The target was ubiquitinyl hydrolase 1.

Target sequence: MENNVVLEIVRADTVDTYIRVGKKSYCEHYLHLWENEDPSPYLNSSFTHEVVSSELENPNVINFLVKANDVPTGIVKLIIDQPLDEHSAKDSLLAQKIYLLKSFSGMGIGQKVLRLIENYAIDLNKKLVWLDTMQKGKPLNFYLKNGFKINKESALTLPGAIPSEKPMWILTKQL

Starting minibinder sequence: MKIEFFNMDDPEQKKEFLKILREKKPKLLRGEIKDGMNYGVFYYKDKNGEEYLFIYQSPYKPFKS

Co-folded model of the target and the binder:
């Protein structure tokens, strides 16, 4: 079965859908990172109506719904100009959030989402796409198989994260 | 609203589309992979209020499993 995969820009009338899918997909995958399985520090910084609505007005941020066969299945957040080390903001795009609902994992949707992100980065004449991911997380292998390389360590810094779960990798892909 | 379509397999259409991206910096509304093809839909509104959709199509080649 071939999935039709879409990244569709979030608008004012789809902010609530972005928040609902973003919260659900995040909680399906990442509760274990947090003391008492309480991800509130992340959800309050990322998935409130106030935060997401303000991002609609920020030209350096673009939020997408991921749809597979017309069903919302995930979200993407990109930071268009975000430097990394010696790589300038002009040349570098950060894929800050890529979350898929667990029921849609393992269906090849993630690879198509990465391709669509890379297509957009190329369209913007970027030289680098980068992201961070949990060192202990399952997504690491997925990114490595899709041409990302480990660049350096980073960490989850929000209060309430379990110390042993904080280590992250910054990954890069040259375009 | 005007709709302009670009087949990226045609060198002249590709050149025209890349020029639009560089000069007009239109906003991406939608990216899609369907039936072995990539699609990108870009929105632009000029100074006179005229609205455009710039749409490209190119082949999609997934990694082999």
């Amino acid at each position: 079965m071939e999935n039709n995969v879409v990244l569709e820009i979030v608008r004012a009338d789809t902010v609530d859908t972005y928040i609902r899918v973003g919260k659900k997909s995040y909680c399906e995958h990442y509760l274990h990172l947090w003391e008492n399985e309480d991800p509130s520090p992340y959800l309050n910084s990322s998935f409130t109506h106030e935060v997401v609505s303000s991002e609609l007005e920020n030209p350096n941020v673009i939020n997408f719904l991921v749809k597979a066969n017309d069903v919302p299945t995930g979200i993407v957040k990109l930071i268009i100009d975000q430097p990394l080390d010696e790589h300038s903001a002009k040349d570098s795009l950060l894929a800050q959030k890529i979350y898929l609902l667990k029921s849609f994992s393992g269906m090849g949707i993630g690879q198509k989402v990465l391709r669509l992100i890379e297509n957009y980065a190329i369209d913007l004449n970027k030289k680098l796409v980068w992201l961070d991911t949990m060192q202990k997380g399952k997504p690491l292998n997925f990114y490595l198989k899709n041409g990302f390389k480990i660049n350096k360590e980073s960490a989850l810094t929000l209060p309430g994260a379990i110390p042993s779960e904080k280590p992250m990798w910054i990954l890069t892909k040259q375009l | 609203m005007k709709i302009e379509f670009f087949n990226m397999d045609d060198p002249e259409q590709k050149k025209e589309f890349l020029k639009i991206l560089r000069e007009k910096k239109p906003k991406l509304l939608r990216g899609e992979i369907k039936d072995g093809m990539n699609y990108g839909v870009f929105y632009y509104k000029d100074k006179n209020g005229e609205e455009y959709l710039f749409i490209y199509q190119s082949p999609y080649k997934p990694f082999k499993s």

All structures and binding effects described here were computed, and none was measured.

With glycine in place of Glu32 and threonine in place of Ile33, the binder was predicted to bind far worse than the starting design. In its second strand, Glu32 had hydrogen-bonded to target Asn4, while Ile33 had paired backbones with target Val5 and rested against the target's helical Lys112, Arg115 and Leu116. The mutant could not be placed reliably on the target. A more flexible strand and a less hydrophobic side chain may both have contributed, and neither mutation was kept.

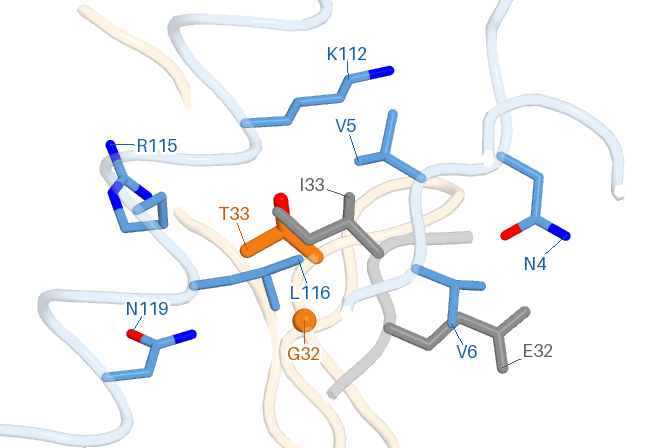
Glycine in place of Glu32 and threonine in place of Ile33, overlaid on the earlier pose, with old side chains gray, new ones orange, and target residues, including Asn4, Val5 and Leu116, blue. Only one of the repeated predictions is pictured each time, with dashes for its possible hydrogen bonds; the discussion ignores those that don't recur across predictions.

Given arginine in place of Tyr56, the binder was expected to bind more readily than the starting design. The tyrosine, in the fourth strand, had hydrogen-bonded to Asp123 on a target helix. Arginine lay against that aspartate and formed a salt bridge, so charge pairing probably explained the gain. Elsewhere, binder Tyr60 gained a hydrogen bond to target Gln111, and binder Arg30 lost its salt bridge to target Glu8. This mutant became the current lead.

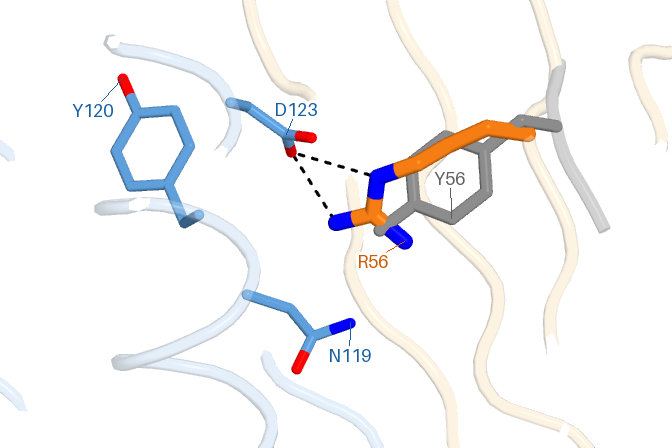
Arginine in place of Tyr56, with target Asn119, Tyr120 and Asp123.

The mutant with alanine in place of Ile33 and tryptophan in place of Phe63 was a worse predicted binder than the current lead. Alanine kept the backbone bond to target Val5 and still touched Lys112 and Leu116, though it offered less surface to bury. In a binder loop, tryptophan traded phenylalanine's contacts with target Gln111 and Arg115 for Lys145, retaining Asn146. Either mutation could have caused the decline.

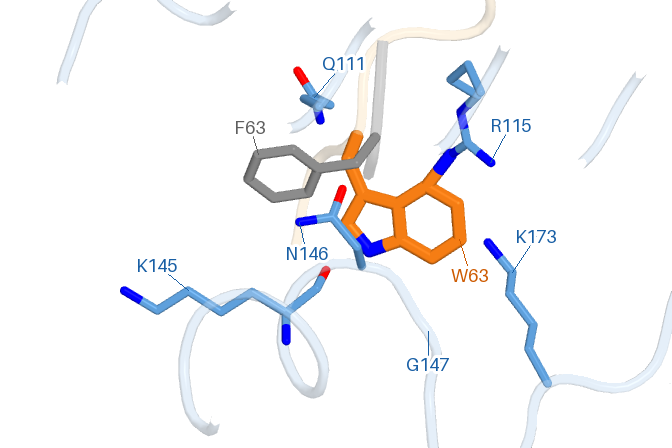
Tryptophan in place of Phe63, with target Gln111, Arg115, Lys145 and Asn146.

Alanine in place of Gly31, together with aspartate in place of Lys61, was computed to enhance affinity. Ala31 preserved the second strand's backbone bond to target Leu7, and its methyl group reached target Leu116. Asp61 kept the loop's backbone hydrogen bond to target Arg115, where a negative charge may have been more welcome than lysine's positive one. Their contributions could not be separated, and both were carried into the current lead.

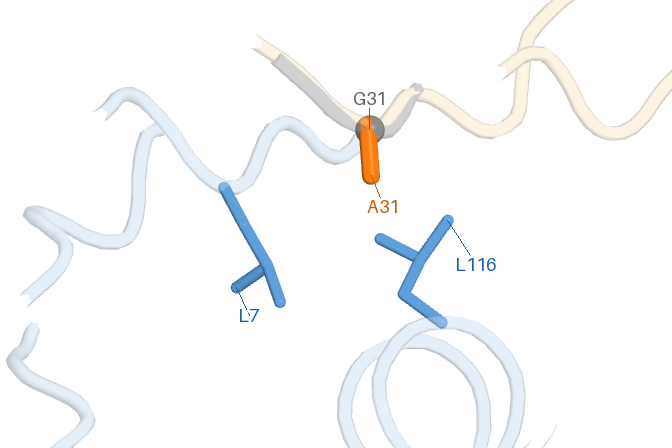
Alanine in place of Gly31, with target Leu7 and Leu116.

With phenylalanine in place of Glu32, the modelled interface bound about as well as that of the current lead. The ring stayed against target Val6 but gave up glutamate's hydrogen bond to Asn4, suggesting that this bond was dispensable. Contacts also shifted around the binder's loop, and the mutation was not kept.

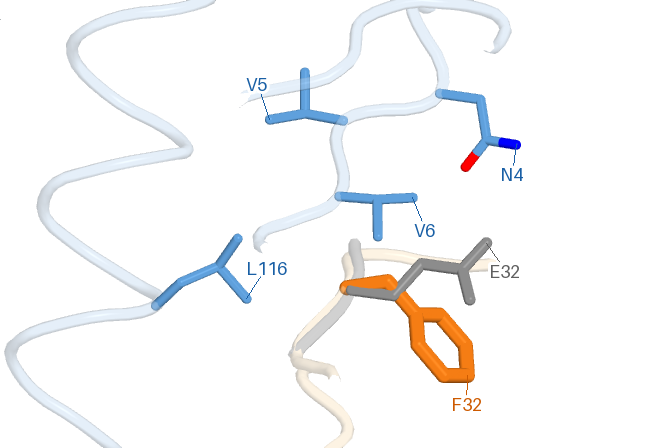
Phenylalanine in place of Glu32, with target Asn4 and Val6.

Carrying glutamate in place of Lys34 and lysine in place of Tyr60, the binder was predicted to bind less readily than the current lead. Glu34 hydrogen-bonded to target Asn4, which the lysine had simply touched. In the loop, Tyr60 had lain against target Lys112 and Arg115, whereas Lys60 found no lasting partner. Exchanging a ring for a positive charge beside basic residues was a plausible cause, although it was not tested alone.

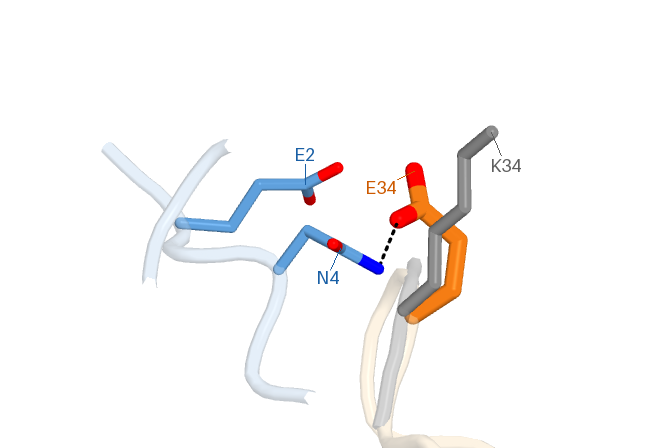
Glutamate in place of Lys34, with target Glu2 and Asn4.

The mutant with valine in place of Phe42 was modelled as about as good a binder as the current lead. The third-strand phenylalanine had touched target Tyr120 and Asp123, and the shorter valine reached neither consistently. Binder Leu18 came into contact with Asp123, perhaps compensating. Phe42 stayed.

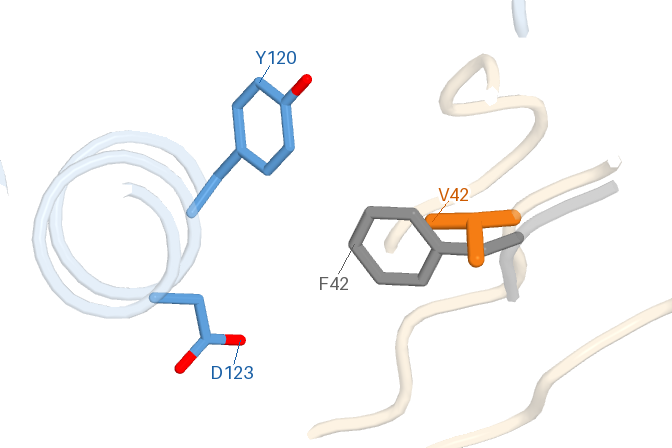
Valine in place of Phe42, with target Tyr120 and Asp123.

Isoleucine in place of Asn38 was predicted to raise affinity over the current lead. Both side chains sat against target Asn119 from the third strand, so the contact changes lay elsewhere. Binder Arg56 gained a hydrogen bond to Asn119, and Phe17 and Leu18 of the binder's helix settled against target Asp123 as Phe42 and Arg56 stopped packing there. Isoleucine favors strands and may have steadied this region. It joined the current lead.

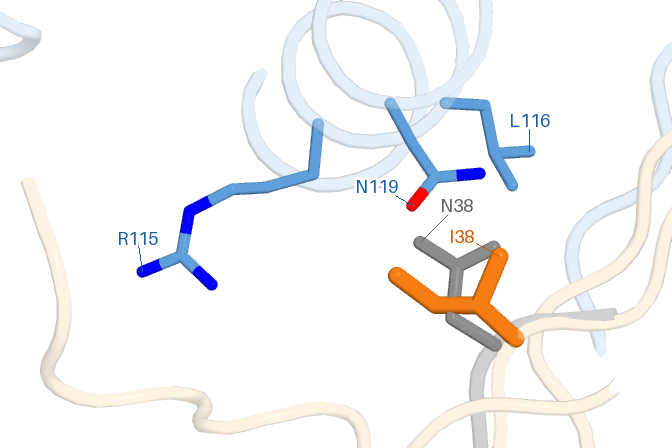
Isoleucine in place of Asn38, with target Arg115, Leu116 and Asn119.

For the mutant with proline in place of Arg56 and arginine in place of Tyr60, computed binding was far worse than for the current lead. Pro56 lost the salt bridge to target Asp123 and the hydrogen bond to Asn119, while Arg60 lost the tyrosine's contacts with target Lys112 and Arg115. Proline lacks a backbone amide hydrogen and may also have distorted the strand, and Arg60 may have been repelled by the basic patch.

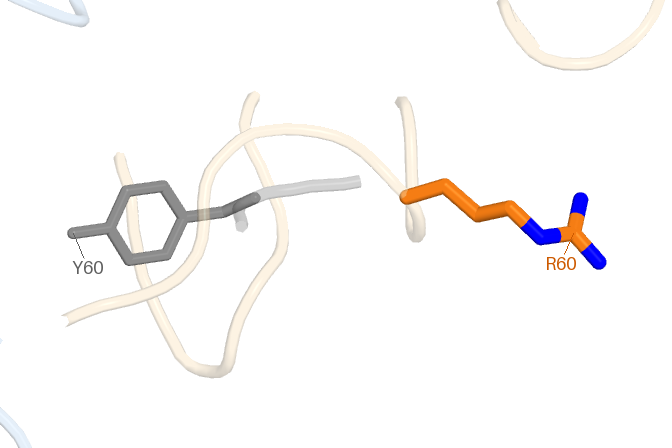
Arginine in place of Tyr60, with the old binder overlaid on the new pose and no target residue near enough to draw.

With arginine in place of Glu4, the binder was expected to bind much as before. Neither residue made a lasting target contact from this first-strand position, which probably explained the tolerance of a charge reversal. The current lead was unchanged.

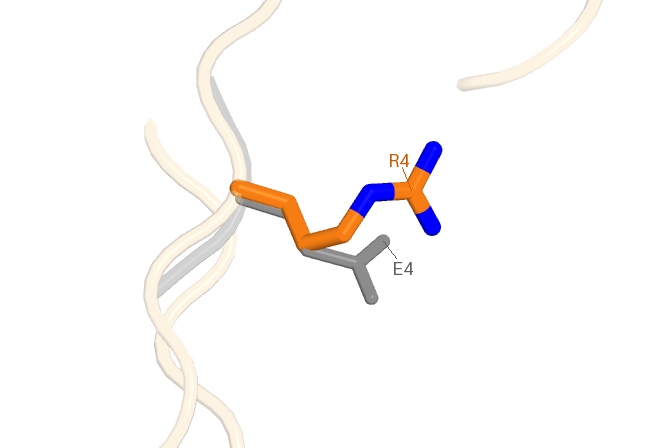
Arginine in place of Glu4, with no target residue near enough to draw.

The mutant with tryptophan in place of Lys64 roughly matched the current lead in predicted binding. The loop lysine had made a backbone hydrogen bond to target Arg115, whereas tryptophan only grazed Arg115 and Lys173. The bond apparently mattered little, and the large ring found little to cover. Lys64 was retained.

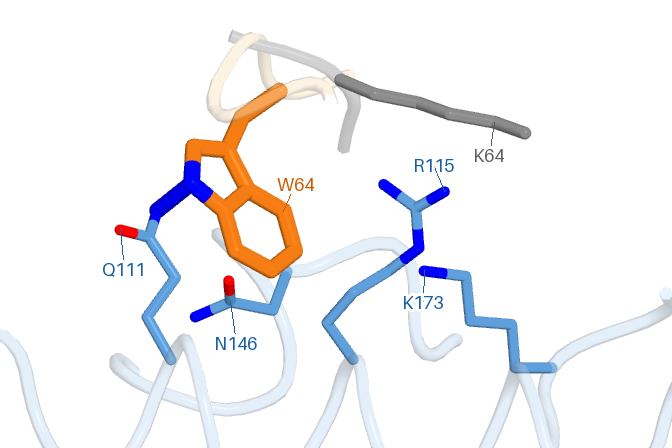
Tryptophan in place of Lys64, with target Arg115 and Lys173.

Serine in place of Lys34 was computed to be affinity-neutral and was not adopted. Lysine had leaned on Asn4 in a target loop, and the shorter serine scarcely reached it, suggesting that this end of the second strand contributed little through its side chain.

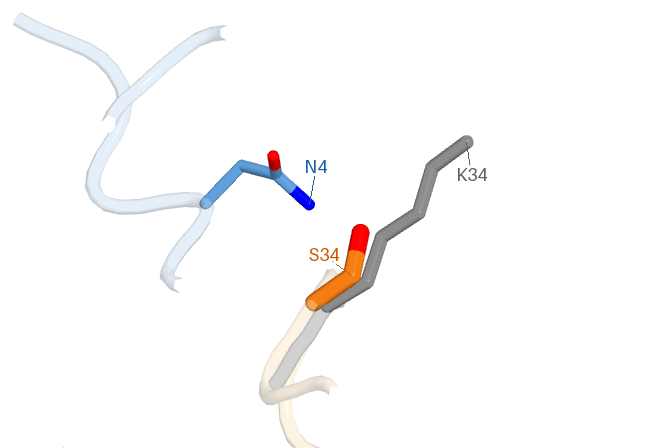
Serine in place of Lys34, with target Asn4.

With alanine in place of Arg56, the modelled interface bound worse than that of the current lead. A methyl group could supply neither the salt bridge to target Asp123 nor the hydrogen bond to Asn119. Because this mutation came alone, it supported the inference that arginine's reach and charge were useful here.

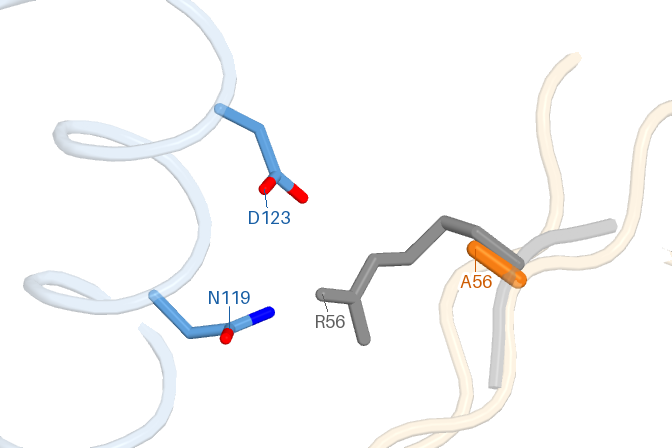
Alanine in place of Arg56, with target Asn119 and Asp123.

Given phenylalanine in place of Leu29, the binder was predicted to bind about as readily as the current lead. Both second-strand residues paired backbones with target Ile9 and rested against it. The larger hydrophobic side chain found no new partner, and leucine stayed.

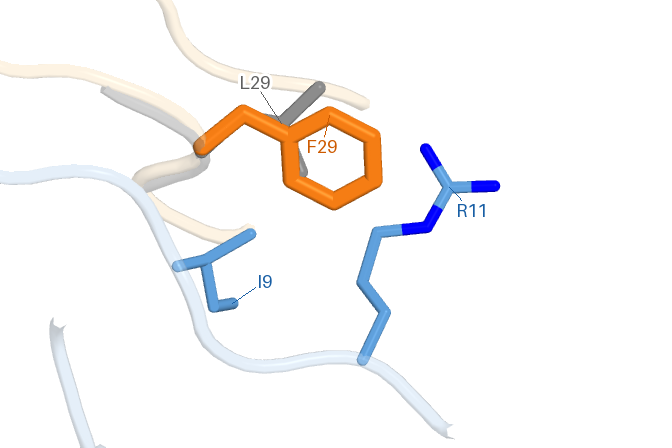
Phenylalanine in place of Leu29, with target Ile9 and Arg11.

The mutant with valine in place of Ile33 was expected to be about as good a binder as the current lead. Valine kept the backbone bond to target Val5 and the contacts with Lys112 and Leu116, while binder Ile38 also reached Leu116. A slightly smaller branched hydrophobe seemed sufficient, but it was not carried forward.

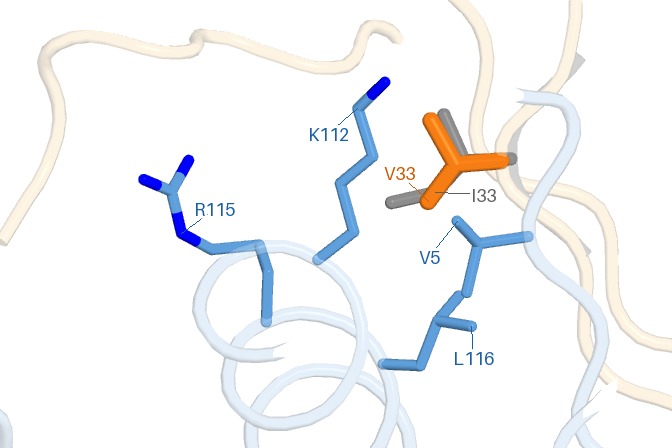
Valine in place of Ile33, with target Val5, Lys112 and Leu116.

Isoleucine in place of Glu32, combined with glutamate in place of Lys64, was predicted to be affinity-neutral. Ile32 touched target Val6 but lost the hydrogen bond to Asn4. Glu64 kept the backbone bond to target Arg115 and added a salt bridge to it, while binder Arg30 lost its own with target Glu8. Gains and losses may have cancelled, and the current lead stood.

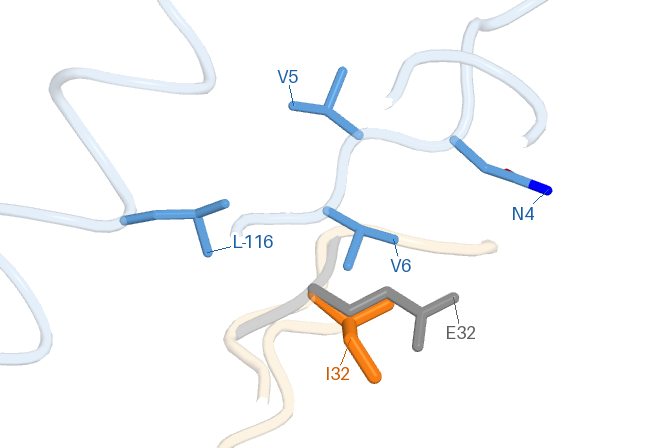
Isoleucine in place of Glu32, with target Asn4 and Val6.

With phenylalanine in place of Glu32, this time alongside Ile38, computed binding was about the same as for the current lead. The ring again kept contact with target Val6 and gave up the bond to Asn4. Other contacts faded, including binder Tyr60 against target Lys112, so the contacts alone did not explain the even result. Glu32 remained.

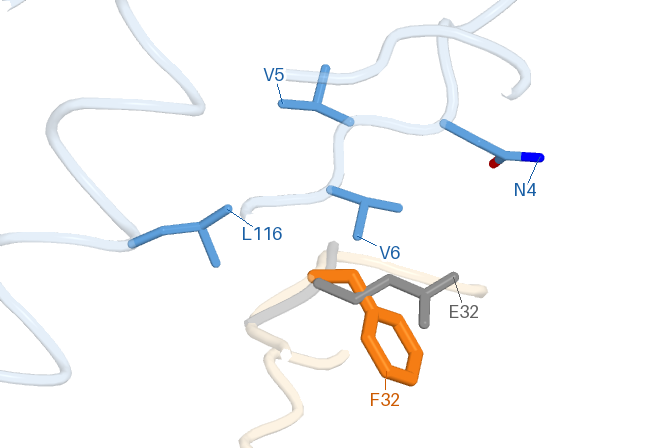
Phenylalanine in place of Glu32, with target Asn4, Val5 and Val6.

The best design overall carried alanine in place of Gly31, isoleucine in place of Asn38, arginine in place of Tyr56 and aspartate in place of Lys61. It was predicted to bind far better than the starting design, with a confidently modelled interface.

Final sequence: MKIEFFNMDDPEQKKEFLKILREKKPKLLRAEIKDGMIYGVFYYKDKNGEEYLFIRQSPYDPFKS

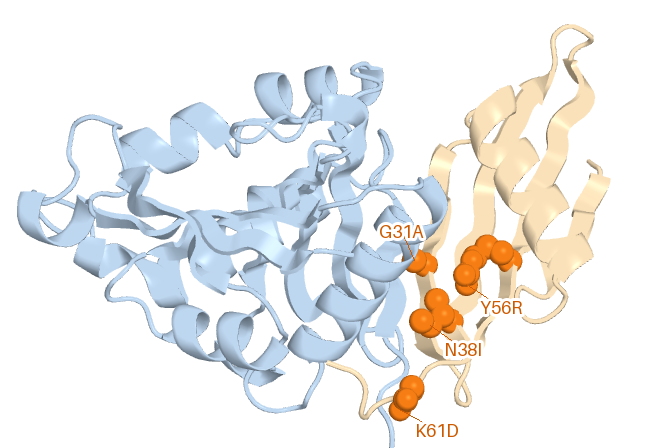
The whole final complex, with the target pale blue, the binder pale orange and the side chains that differ from the start as orange spheres.

The predictions favored a binder whose second strand paired with the target's, through backbone bonds from positions 29, 31 and 33 to target Ile9, Leu7 and Val5. Hydrophobic side chains suited this stretch: Leu28 against target Phe64 and Tyr120, leucine or phenylalanine at 29, and isoleucine or valine at 33. Alanine at 31 was favored in combination with aspartate at 61. Facing the target helix, the predictions preferred arginine at 56 for target Asp123 and Asn119, and isoleucine at 38 beside Asn119. They probably also favored tyrosine at 60, against target Lys112 and Arg115.

Binder positions 4, 32, 34, 42 and 64 each tolerated some change without a predicted gain. The predictions argued against removing Arg56 and, on the less certain evidence of paired mutations, against a positive charge at 60, glycine at 32 with threonine at 33, and alanine at 33 with tryptophan at 63.